A nanobody against exocyst complex component 7

An arginine sat on a helix among aspartates and glutamates, a positive charge in acidic company. It marked our site on exocyst complex component 7 from Macrostomum lignano, and facing it was a nanobody of 118 residues. Every structure and binding effect described here was calculated, and none was measured.

The target: MEKNKPLSQQRMASEMPGKLSEKDKALIKEKFKSFNEEFQAVHKTQVNYSVPDPELRKDLIRENKAFLLDRYAMFRDKYANVPFTSKKDKYIKFTKDDVERMLDEFFRGV

The starting nanobody: QVQLVETGGGLVQAGGSLRLSCATSGFTFSRSSKGWYRQAPGKERELVASIYGRDFTYYADSVKGRFTISRDNAKNTISLEMNSLKPDDTAVYYCNIYSSDYGRYDNWGQGTQVTVSS

Co-folded model of the target and the binder:
């Protein structure tokens, strides 16, 4: 059965900031783990992707930032003070500035 | 005002080692993202190594296994240990600190020249 909705958009809003079940903690951990793994993989491929036109490169980076930065910051801030783990650095890996720098590094291929 | 000072470059024979250092001042070091870039003549600046968050590091494929990035938050420094150097590593090396507190414009030092002779 496919998951129809992102956990952070629906389930977490209804469950915060009270006591979290172990199931809820596991779902929060999975959201961060999935983001971290996926974004790291995308960064690795996109750093070397070639966009020779400097103006197109700037535009693509700007669009990626417009899509991602505020969404990530809101997601990160939502869980900053939620006790879903004793090892928050393992899951909340990236600051907004980390993500922004990683996006700025895209499209540098020759 | 933010200042970045790269040191440790020089001329070295292939197979040799160098350790670059980047001293920073004028900002909160622990909140900025940090990296090393290089630019060879006639080429665009390329990412060499970076450190994000607590312990996530990235290395360009061309340097992986040979270079190691590290940071010292107490001294506000970033270092790049470069081993098994090749002529293709010849470039000006820049450290870069990027933070929303300083805007999006470049916080680049003057760079340090690394020249690897065959």
């Amino acid at each position: 059965m496919e998951k129809n909705k992102p956990l952070s958009q629906q389930r977490m809003a209804s469950e915060m900031p009270g006591k979290l079940s172990e199931k809820d903690k596991a779902l929060i951990k999975e959201k961060f783990k999935s983001f971290n793994e996926e974004f790291q993989a995308v960064h690795k491929t996109q750093v070397n992707y070639s966009v020779p036109d400097p103006e197109l490169r700037k535009d693509l980076i700007r669009e990626n930032k417009a899509f991602l930065l505020d969404r990530y910051a809101m997601f990160r801030d939502k869980y900053a003070n939620v006790p879903f783990t004793s090892k928050k650095d393992k899951y909340i890996k990236f600051t907004k500035d980390d993500v922004e720098r990683m996006l700025d590094e895209f499209f540098r291929g020759v | 005002q933010v200042q970045l000072v790269e040191t440790g470059g020089g001329l070295v024979q292939a197979g040799g080692s160098l350790r670059l250092s980047c001293a920073t001042s004028g900002f909160t070091f622990s909140r900025s993202s940090k990296g090393w870039y290089r630019q060879a003549p006639g080429k665009e600046r390329e990412l060499v190594a970076s450190i994000y968050g607590r312990d996530f590091t990235y290395y360009a494929d061309s340097v992986k296994g040979r270079f190691t990035i590290s940071r010292d938050n107490a001294k506000n420094t970033i270092s790049l240990e470069m081993n098994s150097l090749k002529p293709d590593d010849t470039a000006v090396y820049y450290c870069n600190i990027y933070s929303s507190d300083y805007g999006r414009y470049d916080n680049w030092g003057q760079g340090t020249q690394v020249t690897v002779s065959s």

Numbering ran sequentially along each chain, without an antibody scheme. That arginine was the target's Arg101, and its neighbors included Asp97, Asp98, Glu100 and Glu105. Each trial made replacements in the template, meaning the best nanobody up to that point.

Trial 1. The p.Ser33Arg + p.Ser99Gly variant was predicted to reduce affinity sharply. In the binder's CDR1, Ser33 had rested against the target's Asp98 and hydrogen-bonded to its Arg101, while Ser99 in CDR3 only grazed the target's Asp97. The variant could not be placed reliably. A long cation beside the target's arginine may have brought both crowding and repulsion.

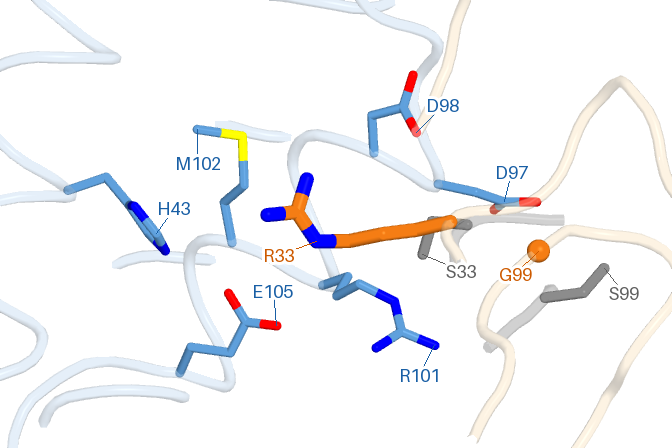
The p.Ser33Arg + p.Ser99Gly variant laid onto the template's pose near target Asp97, Asp98 and Arg101, with old side chains gray, new ones orange and target residues blue. Throughout, dashed lines are the polar contacts of just the one model drawn; the text follows the consensus of the predictions, so the two can differ.

Trial 2. p.Gly35Thr + p.Ser100Asn: a worse binder, by prediction. The binder's Gly35 had lain at the edge of target Arg101, and its Ser100 had held target Asp97 through both backbone and hydroxyl. No dependable pose emerged. Both replacements added bulk, which these positions may not have had room for.

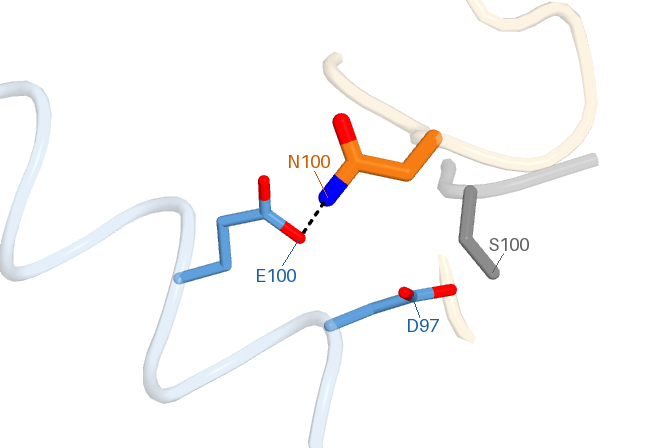
The p.Ser100Asn replacement with target Asp97 and Glu100.

Trial 3. If tested, p.Gly53Val + p.Tyr98Asn would be expected to fall behind the template. The backbone of the binder's Gly53, in CDR2, had bonded to target Asp98. Its Tyr98, in CDR3, had lain against target Glu100 and Arg101 and hydrogen-bonded to the glutamate. The new pose was uncertain, but asparagine could hardly have supplied the ring's reach and flat surface.

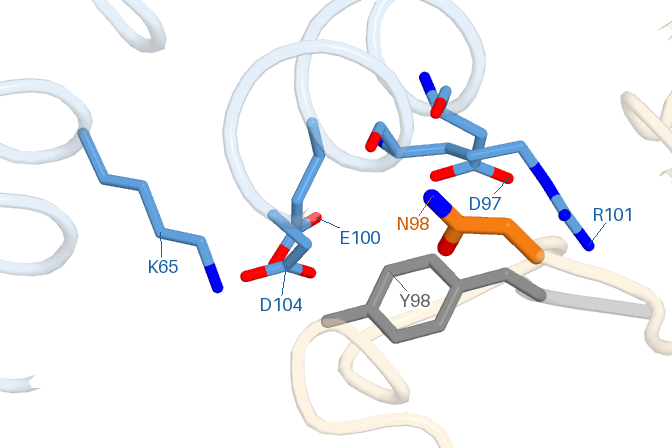
The p.Tyr98Asn replacement laid onto the template's pose, by target Glu100 and Arg101.

Trial 4. In the modelled complex, p.Ser33Arg + p.Tyr52Leu was an affinity-reducing change. The binder's Tyr52 had spanned target Phe94, Asp98, Arg101 and Met102, with a hydrogen bond to Glu105. Leucine offered neither ring nor hydroxyl. With no trustworthy pose, and arginine again at binder position 33, the two effects could not be separated.

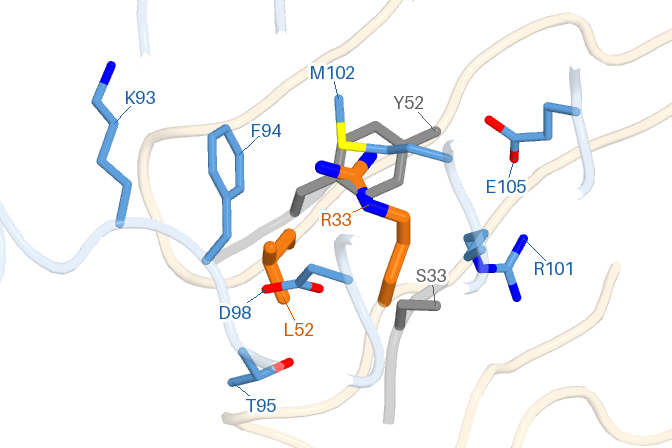
The p.Ser33Arg + p.Tyr52Leu variant laid onto the template's pose, facing target Phe94, Asp98, Arg101, Met102 and Glu105.

Trial 5. p.Gly53Ser + p.Tyr105Arg: a better predicted binder. The binder's Ser53 kept the backbone bond to target Asp98 and added one from its hydroxyl. Position 105, in CDR3, made no lasting contact as either residue, although a positive charge might have suited the acidic surface. Binder Ser33 and Tyr37 lost their hydrogen bonds to target Arg101, so the contacts only partly explained the gain. Both replacements entered the template.

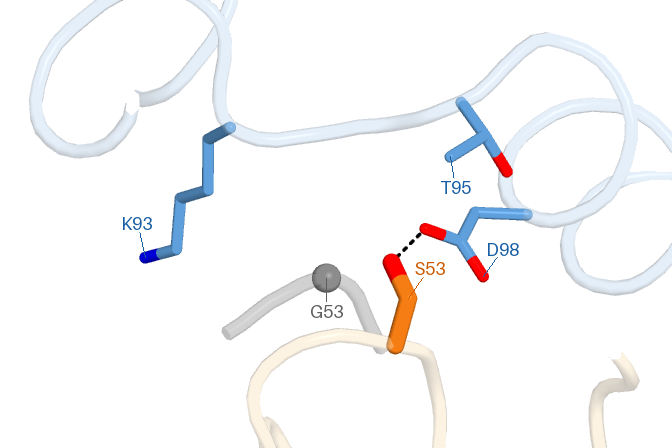
The p.Gly53Ser replacement beside target Lys93, Thr95 and Asp98.

Trial 6. On testing, p.Ser33Lys + p.Tyr58Ser should trail the template by a long way, the calculation said. The binder's Ser33 had bonded to target Asp98 right beside Arg101, and its Tyr58, in CDR2, had covered target His43 and Val47. No convincing complex resulted. Lysine plausibly posed the same problem as arginine, while serine offered little surface for packing.

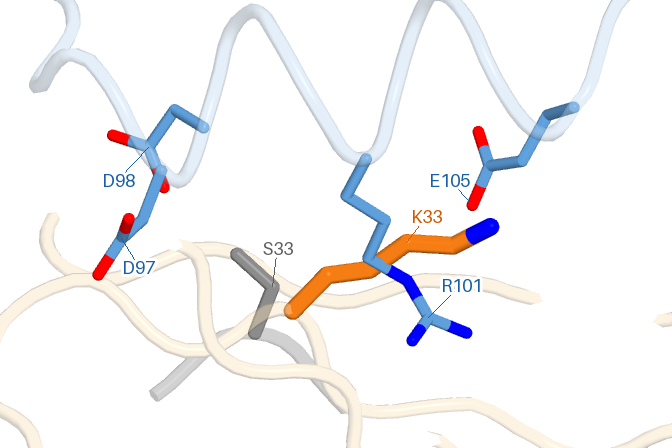
The p.Ser33Lys replacement laid onto the template's pose, among target Asp97, Asp98 and Arg101.

Trial 7. The p.Ser53Gly + p.Arg54Gly variant was computed to enhance affinity greatly. The binder's restored Gly53 still bonded to target Asp98 through its backbone. Its Arg54 had leaned on target Asp89, whereas Gly54 merely brushed target Lys93. The pose shifted, and a salt bridge from binder Glu44 to target Arg57 disappeared. In exchange, binder Tyr52 gained packing on target Phe94, binder Phe56 on target Met102, and binder Ser33 bonded to the backbone of target Asp98. Two glycines probably let CDR2 seat its rings better. This became the template.

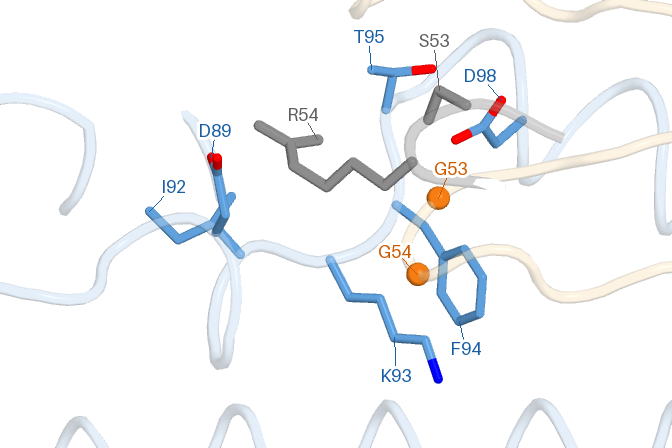
The p.Ser53Gly + p.Arg54Gly replacements near target Asp89, Lys93, Phe94 and Asp98.

Trial 8. p.Gly54Leu + p.Phe56Ile: a weaker binder in the model. The binder's Leu54 reached target Asp89, putting hydrocarbon against a charge. Its Phe56 had touched target Gln40, His43, Phe94 and Met102; Ile56 gained Lys93 but gave up the histidine and methionine. The branched side chain seemed a poorer fit than the flat ring.

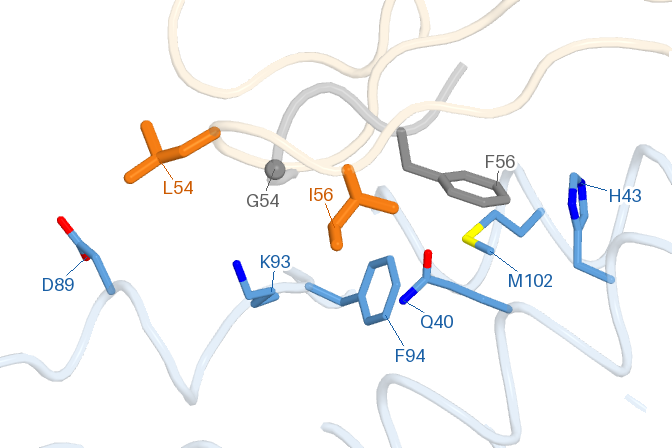
The p.Gly54Leu + p.Phe56Ile replacements with target Gln40, Asp89, Phe94 and Met102.

Trial 9. Put to the test, p.Gly53Arg + p.Phe56Leu would be expected to finish far behind the template. The binder's Arg53 kept the backbone bond to target Asp98 and added a salt bridge to Asp89 and a bond to the backbone of Ile92, but it also approached the positive target Arg76. The pose moved. Binder Leu56 missed target His43 and Met102, and binder Tyr52 lost its packing on target Arg101 and Glu105. New peripheral contacts apparently did not pay for losses at the center.

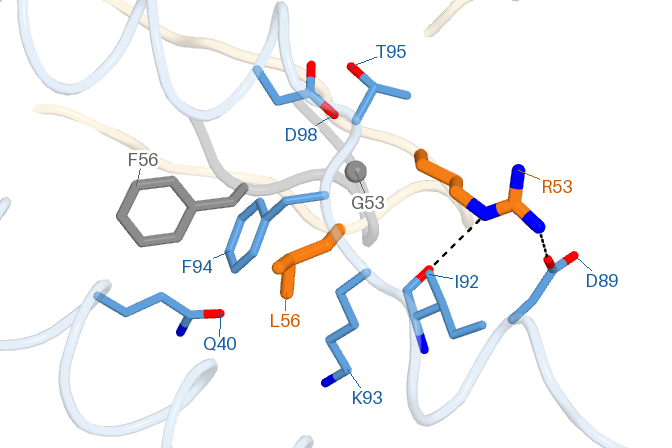
The p.Gly53Arg + p.Phe56Leu replacements among target Gln40, Asp89, Ile92, Phe94 and Asp98.

Trial 10. For the complex, p.Tyr58Ile + p.Asp101Gly was predicted to be strongly affinity-reducing. The binder's Tyr58 had touched target His43, Val47 and Glu105, and isoleucine kept only the histidine. Binder Leu47 and Tyr52 also lost packing on that glutamate. The binder's position 101 had no stable contact before or after, so any effect there was presumably indirect, perhaps through the shape of CDR3.

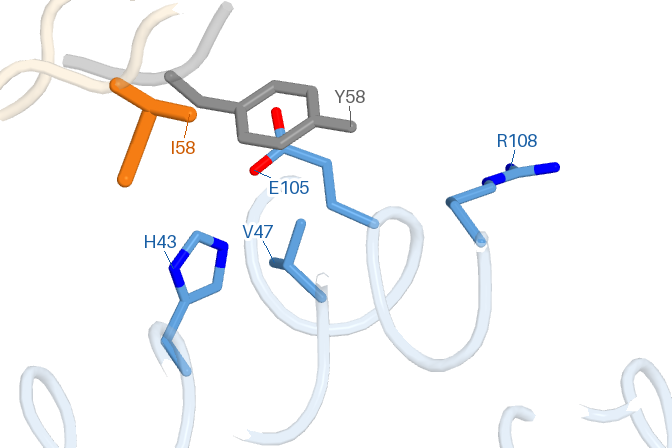
The p.Tyr58Ile replacement facing target His43, Val47 and Glu105.

Trial 11. p.Ser33Pro + p.Tyr58Val: a better binder, as computed. The binder's Ser33 had hydrogen-bonded to target Asp97 and Asp98. Proline instead nestled against both and against Arg101, and the backbone of binder Arg31 gained a bond to target Thr95. Binder Val58 touched only target His43, just as isoleucine had. That made a compact, stiffened CDR1 the tempting explanation, though neither replacement was tried alone. Both were carried forward.

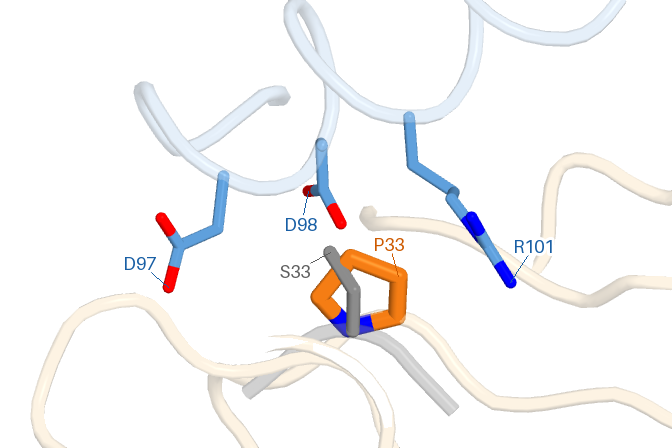
The p.Ser33Pro replacement with target Asp97, Asp98 and Arg101.

Trial 12. In a test, p.Gly53Trp + p.Phe56Tyr should come out behind the template, according to the model. The binder's Trp53 scarcely met the target and lost the backbone bond to Asp98. Its Tyr56 hydrogen-bonded to target His43 and the backbone of Gln40 and Lys44, but left Phe94. Binder Tyr52 came off target Phe94 too, suggesting that polar gains had been bought with valuable aromatic packing.

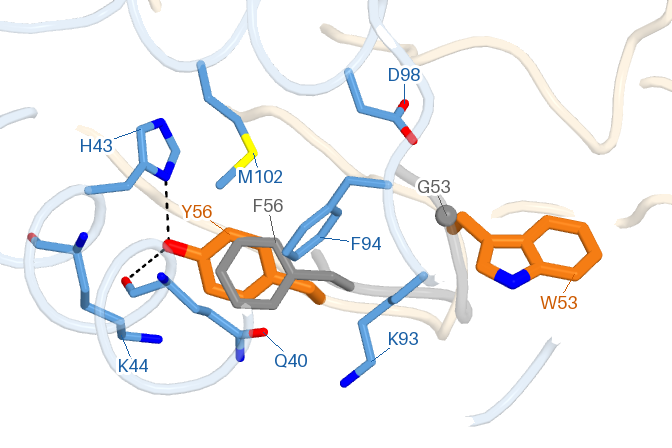
The p.Gly53Trp + p.Phe56Tyr replacements near target Gln40, His43, Lys44, Phe94 and Asp98.

Trial 13. The p.Ser32Leu + p.Val58His variant lowered the predicted affinity. Like the serine before it, the binder's Leu32 hardly engaged the target. Its His58 extended the contact from target His43 to Val47 and Glu105, and binder Arg31 found target Asp89. However, a salt bridge that the template's Arg105 had by now formed with target Glu100 was lost, which may have outweighed those additions.

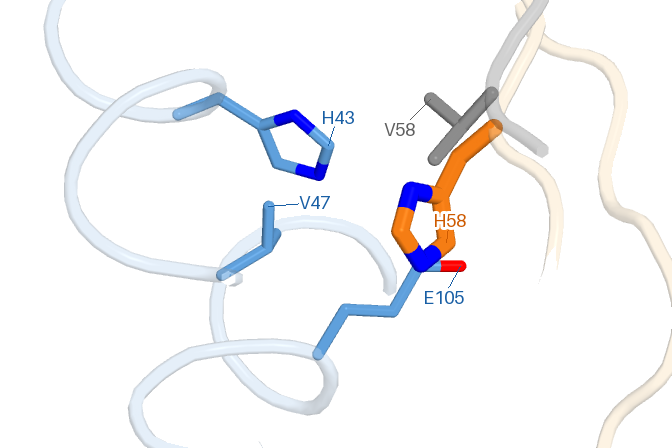
The p.Val58His replacement beside target His43, Val47 and Glu105.

Trial 14. p.Tyr52Phe + p.Ser100Leu: a far worse binder, by prediction. The nanobody adopted a different pose altogether, with its Phe52 against target Phe35, Leu68, Arg71, Tyr72 and Phe75, and its Leu100 against target Val42 and Asn64. The replacements had removed two hydroxyls, which bonded to target Glu105 and Asp97 respectively. Those bonds probably helped specify where the nanobody sat.

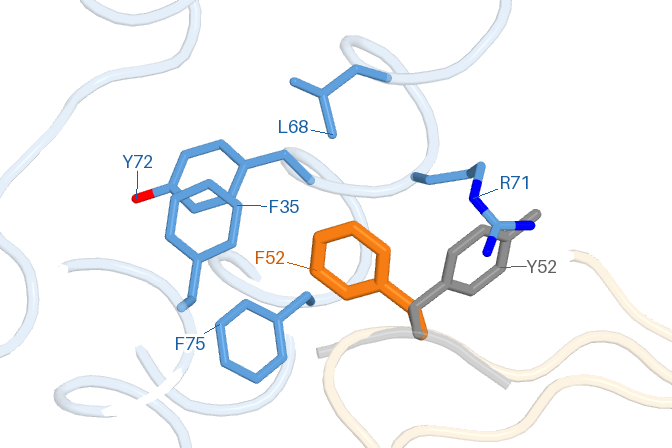
The p.Tyr52Phe replacement, with the template laid onto the new pose, by target Phe35, Leu68, Arg71, Tyr72 and Phe75.

Trial 15. If tested, p.Ser32Tyr + p.Phe56Ile would be expected to lag well behind the template. The binder's Tyr32 only skimmed target Asp97 and Asp98. Its Ile56 retained target Gln40 and Phe94 but again fell short of Met102. That recurring loss suggested the ring mattered, although the contacts changed little for so large a drop.

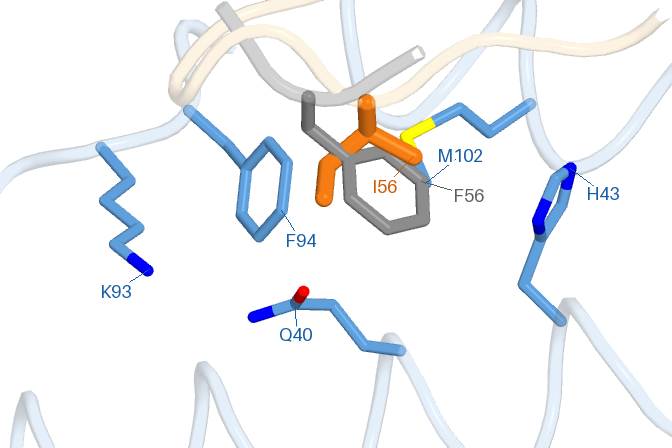
The p.Phe56Ile replacement with target Gln40, Phe94 and Met102.

Trial 16. The p.Tyr52Asp + p.Gly54Ala variant was modelled as severely affinity-reducing. No reliable pose was found. Aspartate removed the binder's central ring and would have put a negative charge between target Asp98 and Glu105. That seemed a likelier cause than a methyl group at binder position 54, which had only brushed target Lys93.

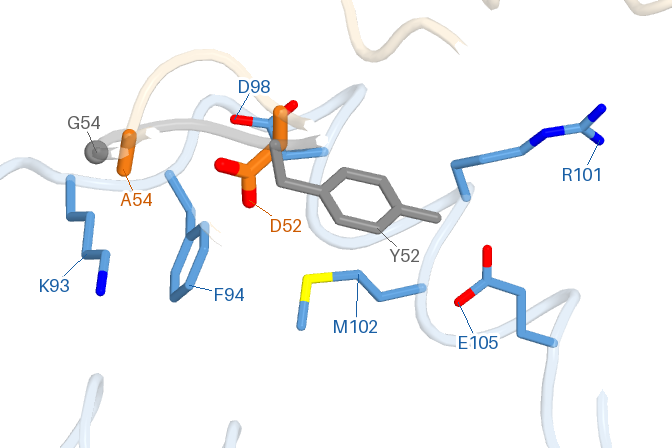
The p.Tyr52Asp + p.Gly54Ala variant laid onto the template's pose, near target Lys93, Phe94, Asp98, Arg101 and Glu105.

Trial 17. p.Val58Tyr + p.Arg105Tyr: a much poorer binder in the calculation. Both replacements restored starting residues, and the pose shifted. The binder's Tyr58 touched only target His43, as valine had, while its Tyr105 gave up the salt bridge to target Glu100 and found no steady partner. As in trial 13, the result was consistent with a useful charge pair.

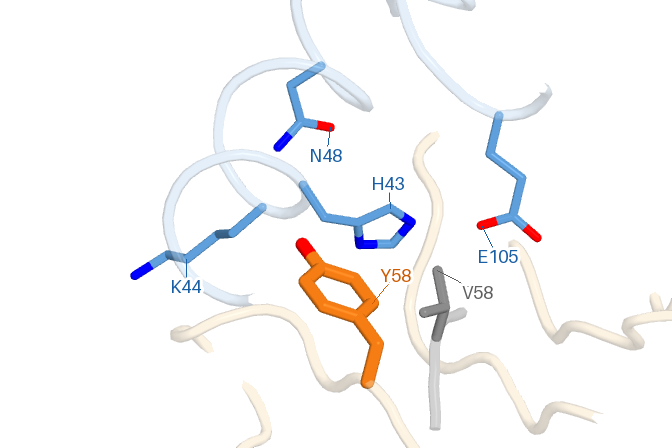
The p.Val58Tyr replacement near target His43, Lys44, Asn48 and Glu105.

Trial 18. Tested against the template, p.Gly54Ile + p.Ser100Asp would be predicted to come second. The binder's Ile54 met target Asp89, and its Asp100 exchanged serine's hydrogen bonds to target Asp97 for a close encounter between negative charges. Binder Arg31 lost its backbone bond to target Thr95. New salt bridges from binder Arg31, Asp55 and Arg105 apparently could not compensate.

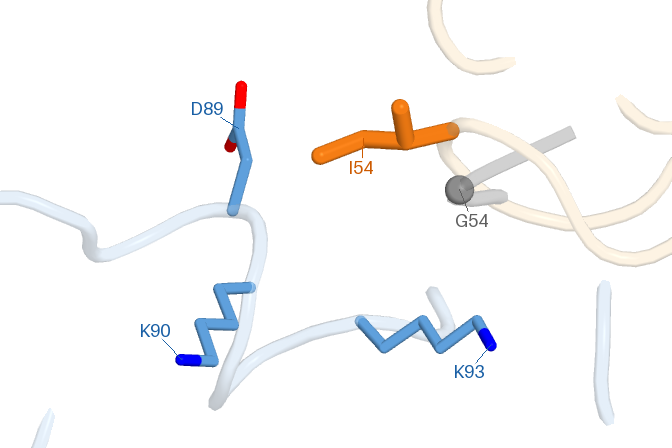
The p.Gly54Ile replacement beside target Asp89, Lys90 and Lys93.

Trial 19. The p.Pro33Ser + p.Gly53Pro variant cut the computed affinity heavily. The binder's Ser33 traded proline's broad packing for hydrogen bonds to target Asp98 and Arg101. Its Pro53 touched target Phe94 and Asp98 but, having no amide hydrogen, could not donate a backbone bond. Binder Tyr52 left target Phe94, and the bonds from binder Arg31 to target Thr95 and from binder Tyr37 to target Arg101 went too. The rigidity that appeared welcome in CDR1 seemed ill suited to this CDR2 turn.

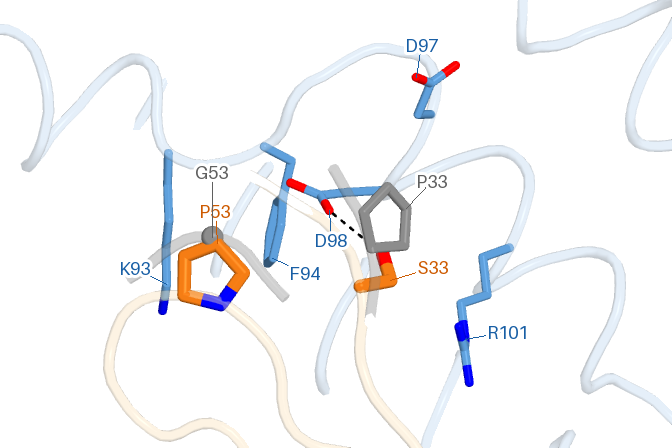
The p.Pro33Ser + p.Gly53Pro replacements among target Phe94, Asp97, Asp98 and Arg101.

The best design overall was the template from trial 11, which differed from the start by p.Ser33Pro + p.Arg54Gly + p.Tyr58Val + p.Tyr105Arg. Its interface was modelled with confidence, and it was predicted to bind far better than the starting nanobody.

Its sequence: QVQLVETGGGLVQAGGSLRLSCATSGFTFSRSPKGWYRQAPGKERELVASIYGGDFTVYADSVKGRFTISRDNAKNTISLEMNSLKPDDTAVYYCNIYSSDYGRRDNWGQGTQVTVSS

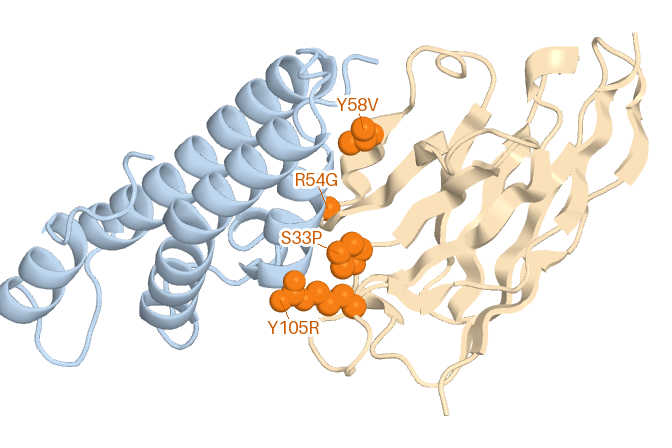
The whole final complex, with the target pale blue, the binder pale orange and side chains that differ from the start as orange spheres.

So what did this target want? Since replacements came in pairs, the answer rested on recurring patterns. Around target Arg101, the predictions favored a compact proline at binder position 33 and a tyrosine at 98, with binder Tyr37 supplying a hydrogen bond and binder Asp106 a salt bridge. Over target Phe94 and Met102 they favored two rings: binder Tyr52, which joined binder Ser50 in bonding to target Glu105, and binder Phe56. Between those rings they preferred glycines at 53 and 54, keeping the backbone bond to target Asp98. The acidic edge was best served by a serine at binder position 100 for target Asp97 and an arginine at 105 for target Glu100. Valine at binder position 58 was enough to meet target His43.

The predictions disfavored long cations at binder position 33, bulk at 32, bulk or rigidity at 53 and 54, aliphatic substitutes for the rings, and acids at 52 or 100. Extra contacts at the rim generally counted for little when the central packing and hydrogen bonds were disturbed.